Designing a nanobody against CSEP0104

The target is CSEP0104, a putative effector protein from Blumeria.

Target sequence: MFKMRSAHIASLSFIFGFLILESVAEYKCPSQVRIPDSDVETRANEIYSRGVYLDSNRTPGENQIEEIEFYGDSGSGDLAFTGDFSPPFSTSNTYKITVEYSPKKIILTEKNTFVGGNIEAVCKKY

Starting nanobody, numbered sequentially along the chain: DVQLQASGGGSVQAGGSLRLSCVASQNNIDFITMGWYRQVPGSQRERVALIKLDGIIYAGSVEGRFTISRDNAKNSIYLQMNNLKPEDSAVYYCRAFAFSDYWGQGTQVTVSS

This is the structural model for those sequences.
């Protein structure tokens, strides 16, 4: 392989006795949690593939089939699929992934209901 | 607990203009999609205009006449409606989608011949 397929793989290199550590791409949420990009993409691809399949026989206005929540319709240019996401750690926050159909765009949201009301925010990819 | 307050409706003659406003009660919500829908009694709500994180979508029947805009500092979206037609008469609802899906109470628009 003449190039790395993923800039998200941490690697170790030694140059003149120094340890060099490359960063792993991840999502950062307002609660300060960090979620590996690979975990989000894996679940997003499941949601996308299942959403596309289910949409082929979906009646317009039918908002949920199985675990997939539908926003919009394919003919309207606003089609998106939303599903639950379970991070690789224990948390009282809840997470959802919305995948816009075309162009494909992955959006991770965090809901924190802990103190003083609900906080709902988009996690940012770095 | 987020409330969306829509306003700016009213009566106008065909060819006239109105500007709708929708204000969200809280600023701790990152909305993915915000927009306007309308409903005539006995019909389903229909999409009029959406503003997404990176784009805007209009219904074909309003494109060129209506303009949606967003002011993040005021937690608001607007719908500028020009060259209004009687078939634009409806209750207009704002919608804001994030982790949760929020709807406003609506504002009546009436366009007379």
């Amino acid at each position: 392989m003449f190039k790395m397929r993923s800039a998200h793989i941490a690697s170790l290199s030694f140059i003149f006795g120094f340890l060099i550590l490359e960063s792993v791409a991840e999502y950062k949420c307002p609660s300060q949690v960090r979620i590996p990009d690979s975990d989000v993409e894996t679940r997003a691809n499941e949601i996308y593939s299942r959403g596309v399949y289910l949409d082929s026989n979906r009646t317009p206005g039918e908002n949920q089939i199985e675990e997939i929540e539908f926003y919009g319709d394919s003919g309207s240019g606003d089609l998106a699929f939303t599903g639950d996401f379970s991070p690789p750690f224990s948390t009282s926050n809840t997470y959802k992934i919305t995948v816009e159909y075309s162009p494909k765009k992955i959006i991770l949201t965090e809901k924190n209901t802990f103190v003083g009301g609900n906080i709902e925010a988009v996690c940012k990819k770095y | 607990d987020v409330q969306l307050q829509a306003s700016g409706g009213g009566s106008v003659q065909a060819g006239g203009s109105l500007r709708l406003s929708c204000v969200a009660s809280q600023n701790n919500i990152d909305f993915i999609t915000m927009g306007w829908y309308r409903q005539v009694p006995g019909s389903q709500r229909e999409r009029v205009a959406l503003i997404k994180l990176d784009g805007i979508i209009y219904a074909g029947s309003v494109e060129g006449r209506f303009t949606i805009s967003r002011d993040n500092a005021k937690n608001s979206i607007y719908l500028q409606m020009n060259n209004l037609k009687p078939e634009d008469s409806a209750v207009y609802y704002c919608r804001a989608f994030a982790f949760s899906d929020y709807w406003g109470q609506g504002t009546q628009v009436t366009v007379s011949s």

All structures and binding outcomes here are computed predictions, and none has been measured.

1. Is swapping the binder's aspartate 30 to glutamate a predicted upgrade or downgrade for binding? Result: A large downgrade. In the starting design, our first incumbent, this CDR1 residue rests against the target's Ala121 and Val122 and hydrogen-bonds to the backbone of Glu120 and Val122. With glutamate, no reliable complex is predicted. The charge is unchanged, so the extra length is the likely problem.

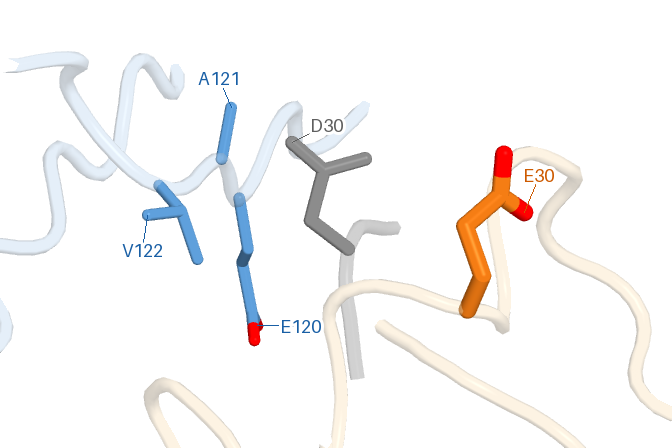
Aspartate 30 to glutamate, overlaid on the earlier pose near Glu120, Ala121 and Val122, with the old side chain gray, the new one orange and target residues blue. Only one of the repeated predictions is pictured each time, with dashes for its possible hydrogen bonds; the discussion ignores those that don't recur across predictions.

2. Is predicted binding preserved on swapping tyrosine 102 to tryptophan in CDR3? Result: Yes, essentially preserved. Tyr102 lies against the target's Glu120 and hydrogen-bonds to it. Tryptophan keeps the contact without the bond. Elsewhere, the binder's Tyr37 gains a hydrogen bond to target Asp78, and its Phe97 reaches target Thr98, which may compensate. With no clear gain, the incumbent keeps tyrosine.

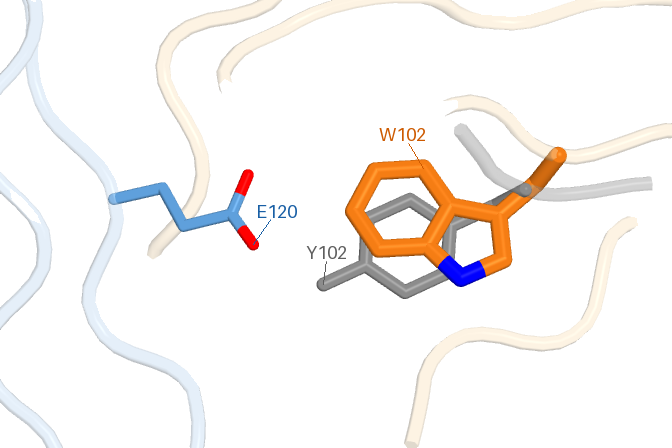
Tyrosine 102 to tryptophan, beside the target's Glu120.

3. Would swapping aspartate 30 to glutamine likely compromise the binder's modelled hold? Result: Yes, severely. Where aspartate fastens CDR1 to the target strand from Glu120 to Val122, glutamine leaves the binder with no dependable placement. Both longer side chains, charged and neutral, have now fared badly, suggesting that this spot suits a short one.

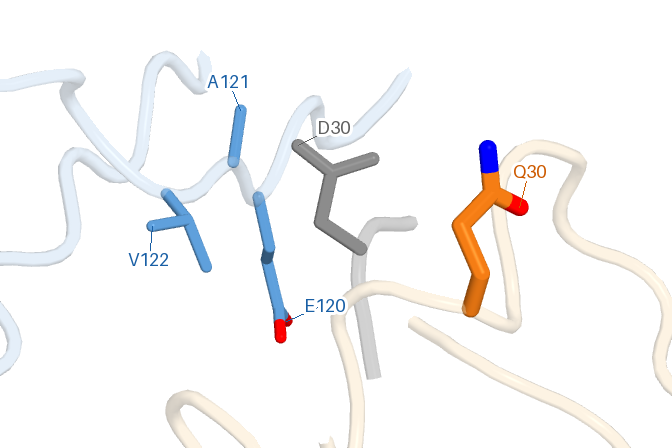
Aspartate 30 to glutamine, overlaid on the earlier pose near the target's Glu120, Ala121 and Val122.

4. Is swapping isoleucine 29 to valine in CDR1 expected to increase affinity? Result: Yes, an increase is expected. Both side chains lean on the target's Glu120, while the binder's Asn28 gives up its backbone hydrogen bond with that residue and pairs with Ile119 instead. The smaller valine may let the loop settle more comfortably, though the contacts do not clearly explain the gain. The Val29 variant becomes the incumbent.

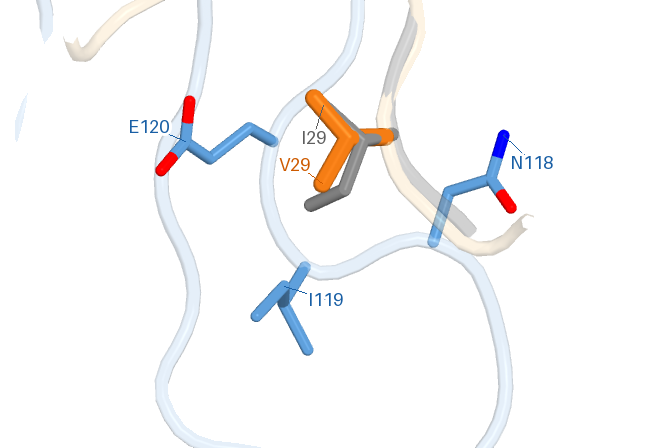
Isoleucine 29 to valine, with the target's Asn118, Ile119 and Glu120.

5. Is swapping arginine 95 to leucine in CDR3 a predicted upgrade or downgrade? Result: A steep downgrade. Arg95 lies against the target's Tyr71, and with leucine the complex cannot be modelled with confidence. Arginine's long chain and flat, charged tip suit an aromatic partner, and leucine probably lacks the reach or the charge to stand in.

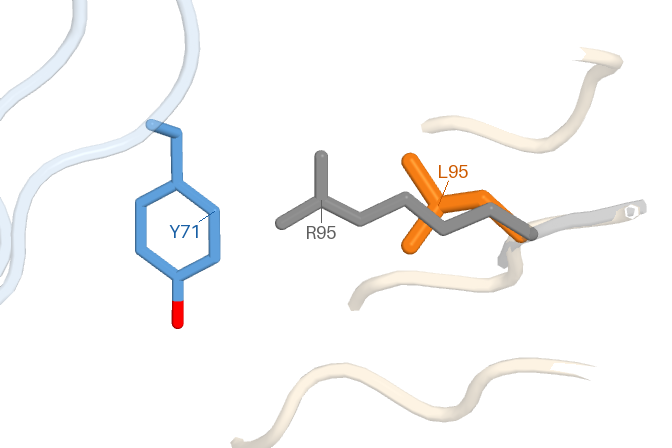
Arginine 95 to leucine, near the target's Tyr71.

6. Is predicted binding preserved on swapping asparagine 28 to glutamate in CDR1? Result: No, it is reduced. Asn28 nestles against the target's Ile119, and their backbones share a hydrogen bond. Glutamate only grazes the stretch from Asn118 to Glu120. Although the lost bond belongs to the backbone, a larger side chain may keep the loop from lying close enough to make it.

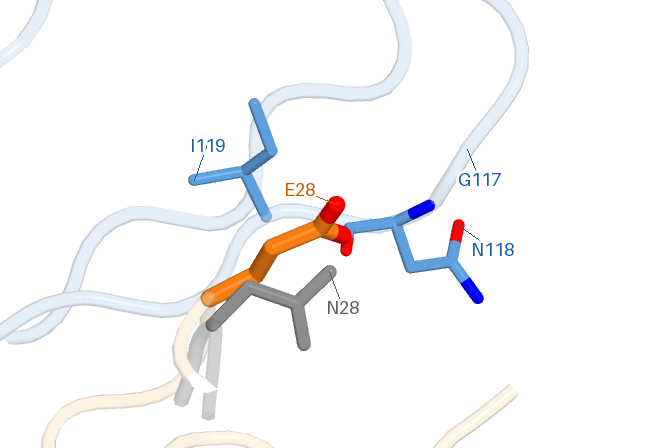
Asparagine 28 to glutamate, with the target's Gly117, Asn118 and Ile119.

7. Would swapping aspartate 30 to leucine likely loosen the modelled hold? Result: Yes, greatly. In the incumbent, Asp30 touches the target's Ala121 and hydrogen-bonds to Asn118 and the backbone of Glu120 and Val122. Leucine merely rests on Val122. The binder's Leu53 also reaches Val122, but its Tyr37 loses a hydrogen bond to target Tyr71, and its Phe99 loses one to Glu120. Hydrophobic contact seems a poor substitute for a compact polar anchor.

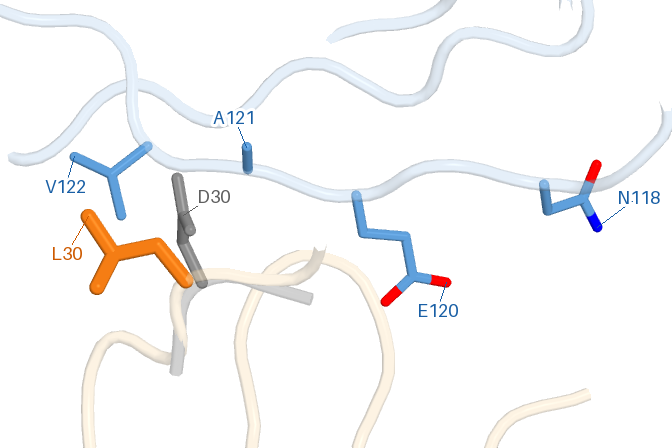
Aspartate 30 to leucine, with the target's Asn118, Glu120, Ala121 and Val122.

8. Is swapping phenylalanine 99 to asparagine in CDR3 expected to raise affinity? Result: No, a large decrease is expected. The phenylalanine ring sits among the target's Thr94, Tyr95, Lys96, Thr109, Lys111 and Glu120. Asparagine adds hydrogen bonds to Thr109, and the binder's Ser100 gains one to Lys111, but contact with Thr94 and Tyr95 disappears. The binder's Asp30 also loses its bond to Val122, and its Thr33 and Tyr37 let go of target Tyr71. The new bonds apparently cannot replace a ring that fills the site.

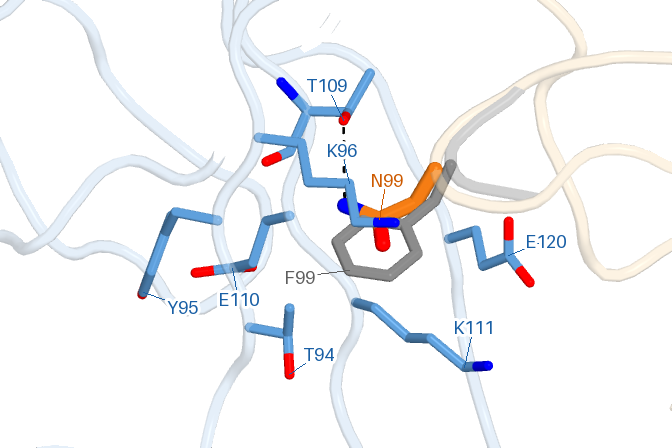
Phenylalanine 99 to asparagine, among the target's Thr94, Tyr95, Lys96, Thr109, Lys111 and Glu120.

9. Is swapping threonine 33 to proline in CDR1 a predicted upgrade or downgrade? Result: A major downgrade. Thr33 touches the target's Tyr71, whereas the proline variant finds no convincing binding position. Proline restricts the backbone and removes its amide hydrogen, so it may disturb the shape of the loop as well as this contact.

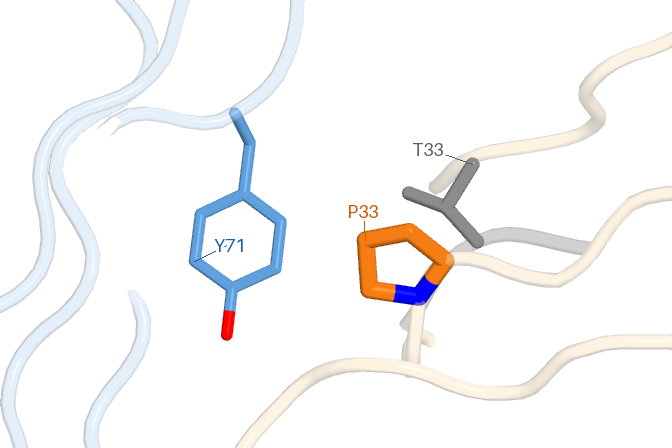
Threonine 33 to proline, near the target's Tyr71.

10. Does predicted binding hold up on swapping asparagine 28 to phenylalanine? Result: No, it weakens. Asparagine's pairing with the target's Ile119 vanishes, and the ring finds no lasting partner. The binder's Asp30 also loses its bond to target Val122, and its Leu50 parts from target Asp78. As with glutamate, a bigger residue seems to sit poorly against this stretch.

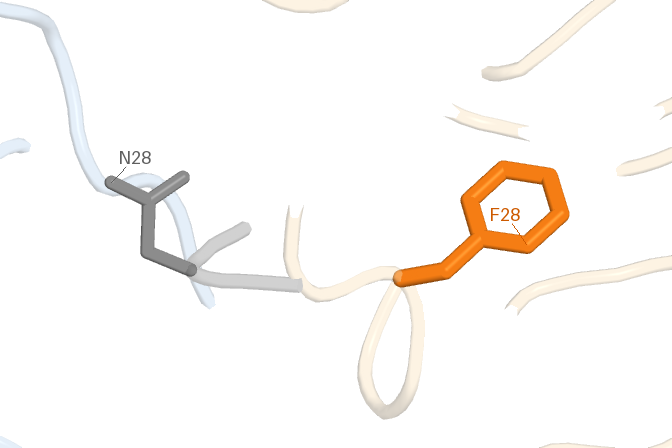
Asparagine 28 to phenylalanine, with the old binder overlaid on the new pose and no target residue near enough to draw.

11. Would swapping lysine 52 to leucine in CDR2 likely compromise the modelled hold? Result: Yes, badly. Lys52 forms a salt bridge with the target's Glu100, which leucine cannot do, and the variant yields no trustworthy complex. The binder's Asp54 also lies near Glu100, so the lysine may additionally be easing repulsion between these acids.

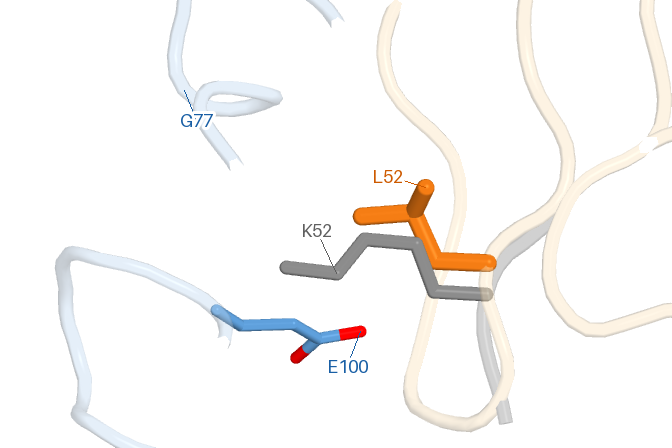
Lysine 52 to leucine, with the target's Gly77 and Glu100.

12. Is swapping phenylalanine 99 to isoleucine expected to increase affinity? Result: No, a sharp decrease is expected. Phenylalanine reaches from the target's Thr94 across to Lys111 and Glu120, while isoleucine gives no reliable docked structure. Being hydrophobic is evidently not enough. A short, branched side chain probably cannot cover the surface that a flat ring does.

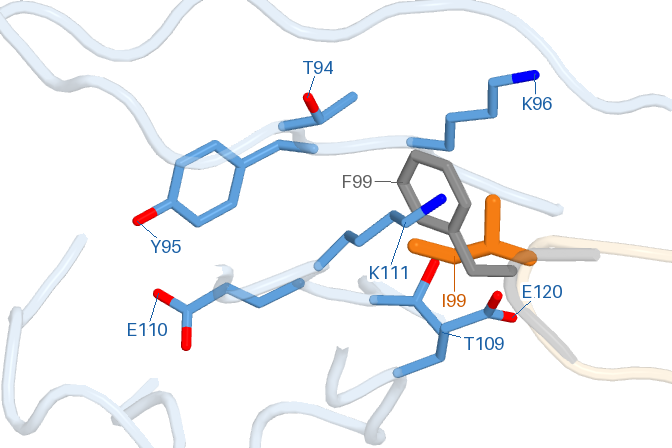
Phenylalanine 99 to isoleucine, among the target's Thr94, Tyr95, Lys96, Thr109, Lys111 and Glu120.

13. Is swapping phenylalanine 99 to glutamine a predicted upgrade or downgrade? Result: A downgrade. Glutamine hydrogen-bonds to the target's Thr109 and the backbone of Thr94, but gives up the ring's contact with Tyr95 and Lys111. On the binder, Asn28 gains bonds to Asn118 and Glu120, while Ser100 loses its bonds to Glu120 and Asp30 its bond to Val122. Greater reach may explain why glutamine suffers less than asparagine, though it still falls short of the ring.

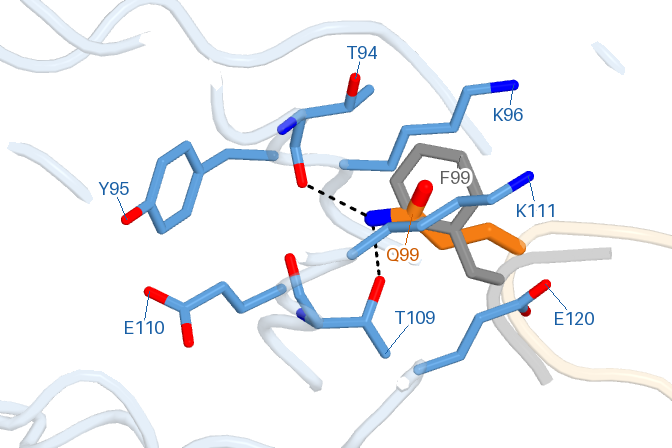
Phenylalanine 99 to glutamine, among the target's Thr94, Tyr95, Lys96, Thr109, Lys111 and Glu120.

14. Is predicted binding preserved on swapping valine 29 to phenylalanine? Result: No, it is reduced. Valine rests against the target's Glu120, but phenylalanine makes no consistent contact, and the binder's Phe99 loses a backbone hydrogen bond to target Lys96. Valine, isoleucine and phenylalanine together suggest that this position has little room for bulk.

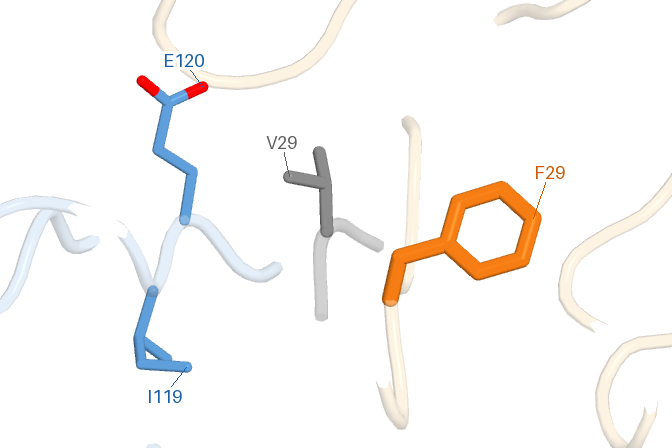
Valine 29 to phenylalanine, near the target's Ile119 and Glu120.

15. Would swapping phenylalanine 99 to arginine likely weaken the modelled hold? Result: Yes, drastically. The ring's broad contact gives way to a complex too uncertain to interpret. Arginine has length, and the target's Glu120 is nearby, but it would also put a positive charge beside Lys96 and Lys111. Both its charge and its flexible shape may count against it.

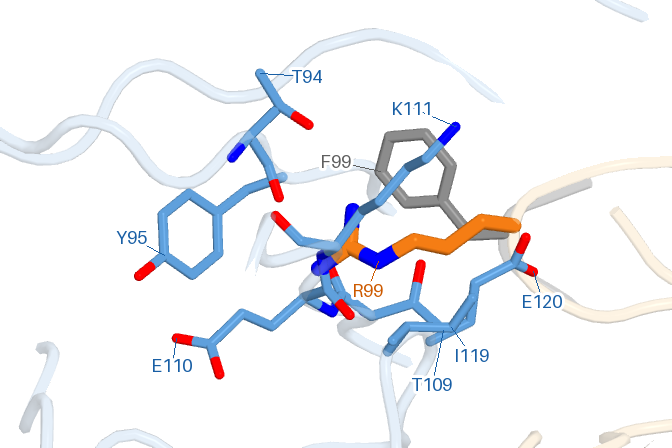
Phenylalanine 99 to arginine, overlaid on the earlier pose near the target's Thr94, Tyr95, Thr109, Lys111 and Glu120.

16. Is swapping phenylalanine 99 to tyrosine expected to raise affinity? Result: Yes, a rise is expected. Tyrosine lies against the same target residues and adds a hydrogen bond to Thr94. Its backbone bond to Lys96 lapses, as does the bond from the binder's Asp30 to Val122. A polar group seems to pay off here when the aromatic ring is kept. The incumbent now carries Val29 and Tyr99.

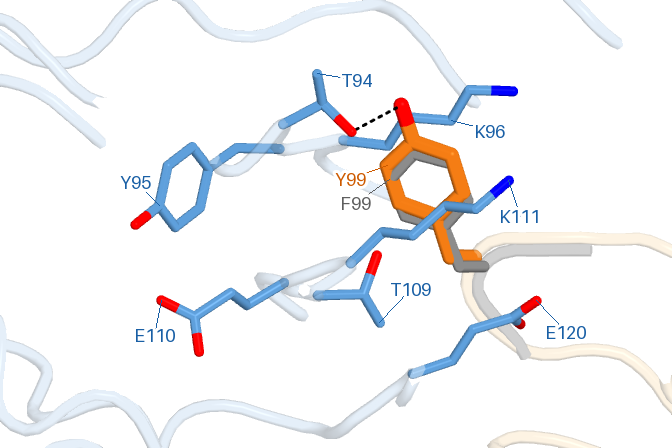
Phenylalanine 99 to tyrosine, among the target's Thr94, Tyr95, Lys96, Thr109, Lys111 and Glu120.

17. In this incumbent, is swapping aspartate 30 to glutamate a predicted upgrade or downgrade? Result: A downgrade, though milder than in trial 1. Glutamate keeps aspartate's contacts with the target's Glu120 and Ala121, hydrogen-bonds to the Val122 backbone and forms a salt bridge with Lys124. The binder's Asn28 shifts from Ile119 to bond with Asn118 and Glu120, and its Ile57 reaches target Gly77. These added contacts leave the decline unexplained, a reminder that more interactions need not make a better design.

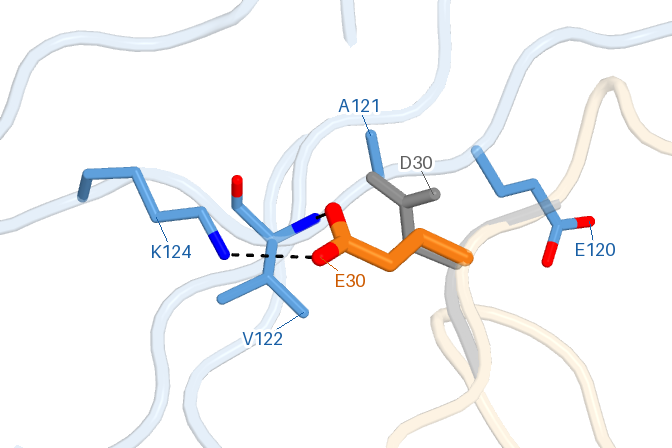
Aspartate 30 to glutamate, with the target's Glu120, Ala121, Val122 and Lys124.

18. Is predicted binding preserved on swapping phenylalanine 97 to arginine in CDR3? Result: Preserved and improved. Phe97 touches the target's Tyr71 and Thr98, and arginine keeps only Tyr71. The binder's Ile32 moves from target Thr109 to Thr98, and its framework Arg47 gains a salt bridge with target Asp78, while its Leu50 leaves Asp78 and its Asn28 leaves Ile119. The benefit may come from a positive charge beside the tyrosine ring, from the salt bridge, or from both. This variant becomes the incumbent.

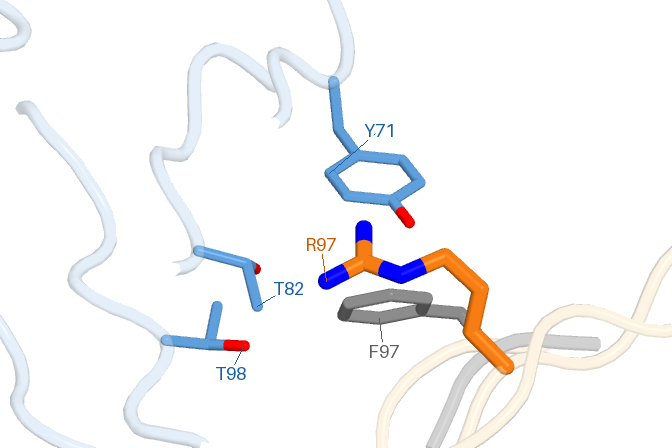
Phenylalanine 97 to arginine, with the target's Tyr71, Thr82 and Thr98.

The best design overall carries isoleucine 29 to valine, phenylalanine 97 to arginine and phenylalanine 99 to tyrosine. It is predicted to bind far better than the starting nanobody, and its interface is modelled with confidence.

Final sequence: DVQLQASGGGSVQAGGSLRLSCVASQNNVDFITMGWYRQVPGSQRERVALIKLDGIIYAGSVEGRFTISRDNAKNSIYLQMNNLKPEDSAVYYCRARAYSDYWGQGTQVTVSS

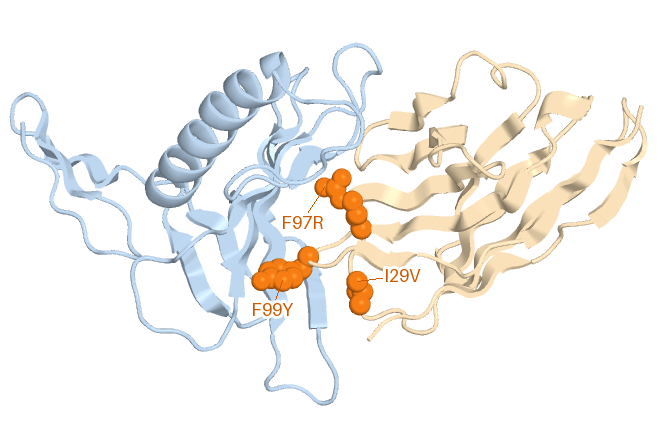
The whole final complex, with the target pale blue, the binder pale orange and the side chains that differ from the start as orange spheres.

What does this target want from a binder? The predictions favor an aromatic ring at binder position 99, preferably tyrosine, which fills the site between the target's Lys96, Thr109 and Lys111 and bonds to Thr94. Along the target strand from Glu120 to Val122, they favor compact CDR1 residues, with aspartate at 30 and valine at 29, and asparagine beside them at 28. The binder's Ser100 and Tyr102 also hold Glu120, and tryptophan is tolerated at 102.

Against the target's Tyr71, the predictions favor arginine at binder positions 95 and 97. They also favor keeping the binder's Lys52 opposite Glu100. Salt bridges from binder Arg47 to target Asp78 and from binder Asp54 to target Lys105 round out the modelled interface, though neither position is varied here. The changes they disfavor are larger side chains at 28 to 30, proline at 33, leucine in place of the positive charge at 52 or 95, and loss of the aromatic ring at 99.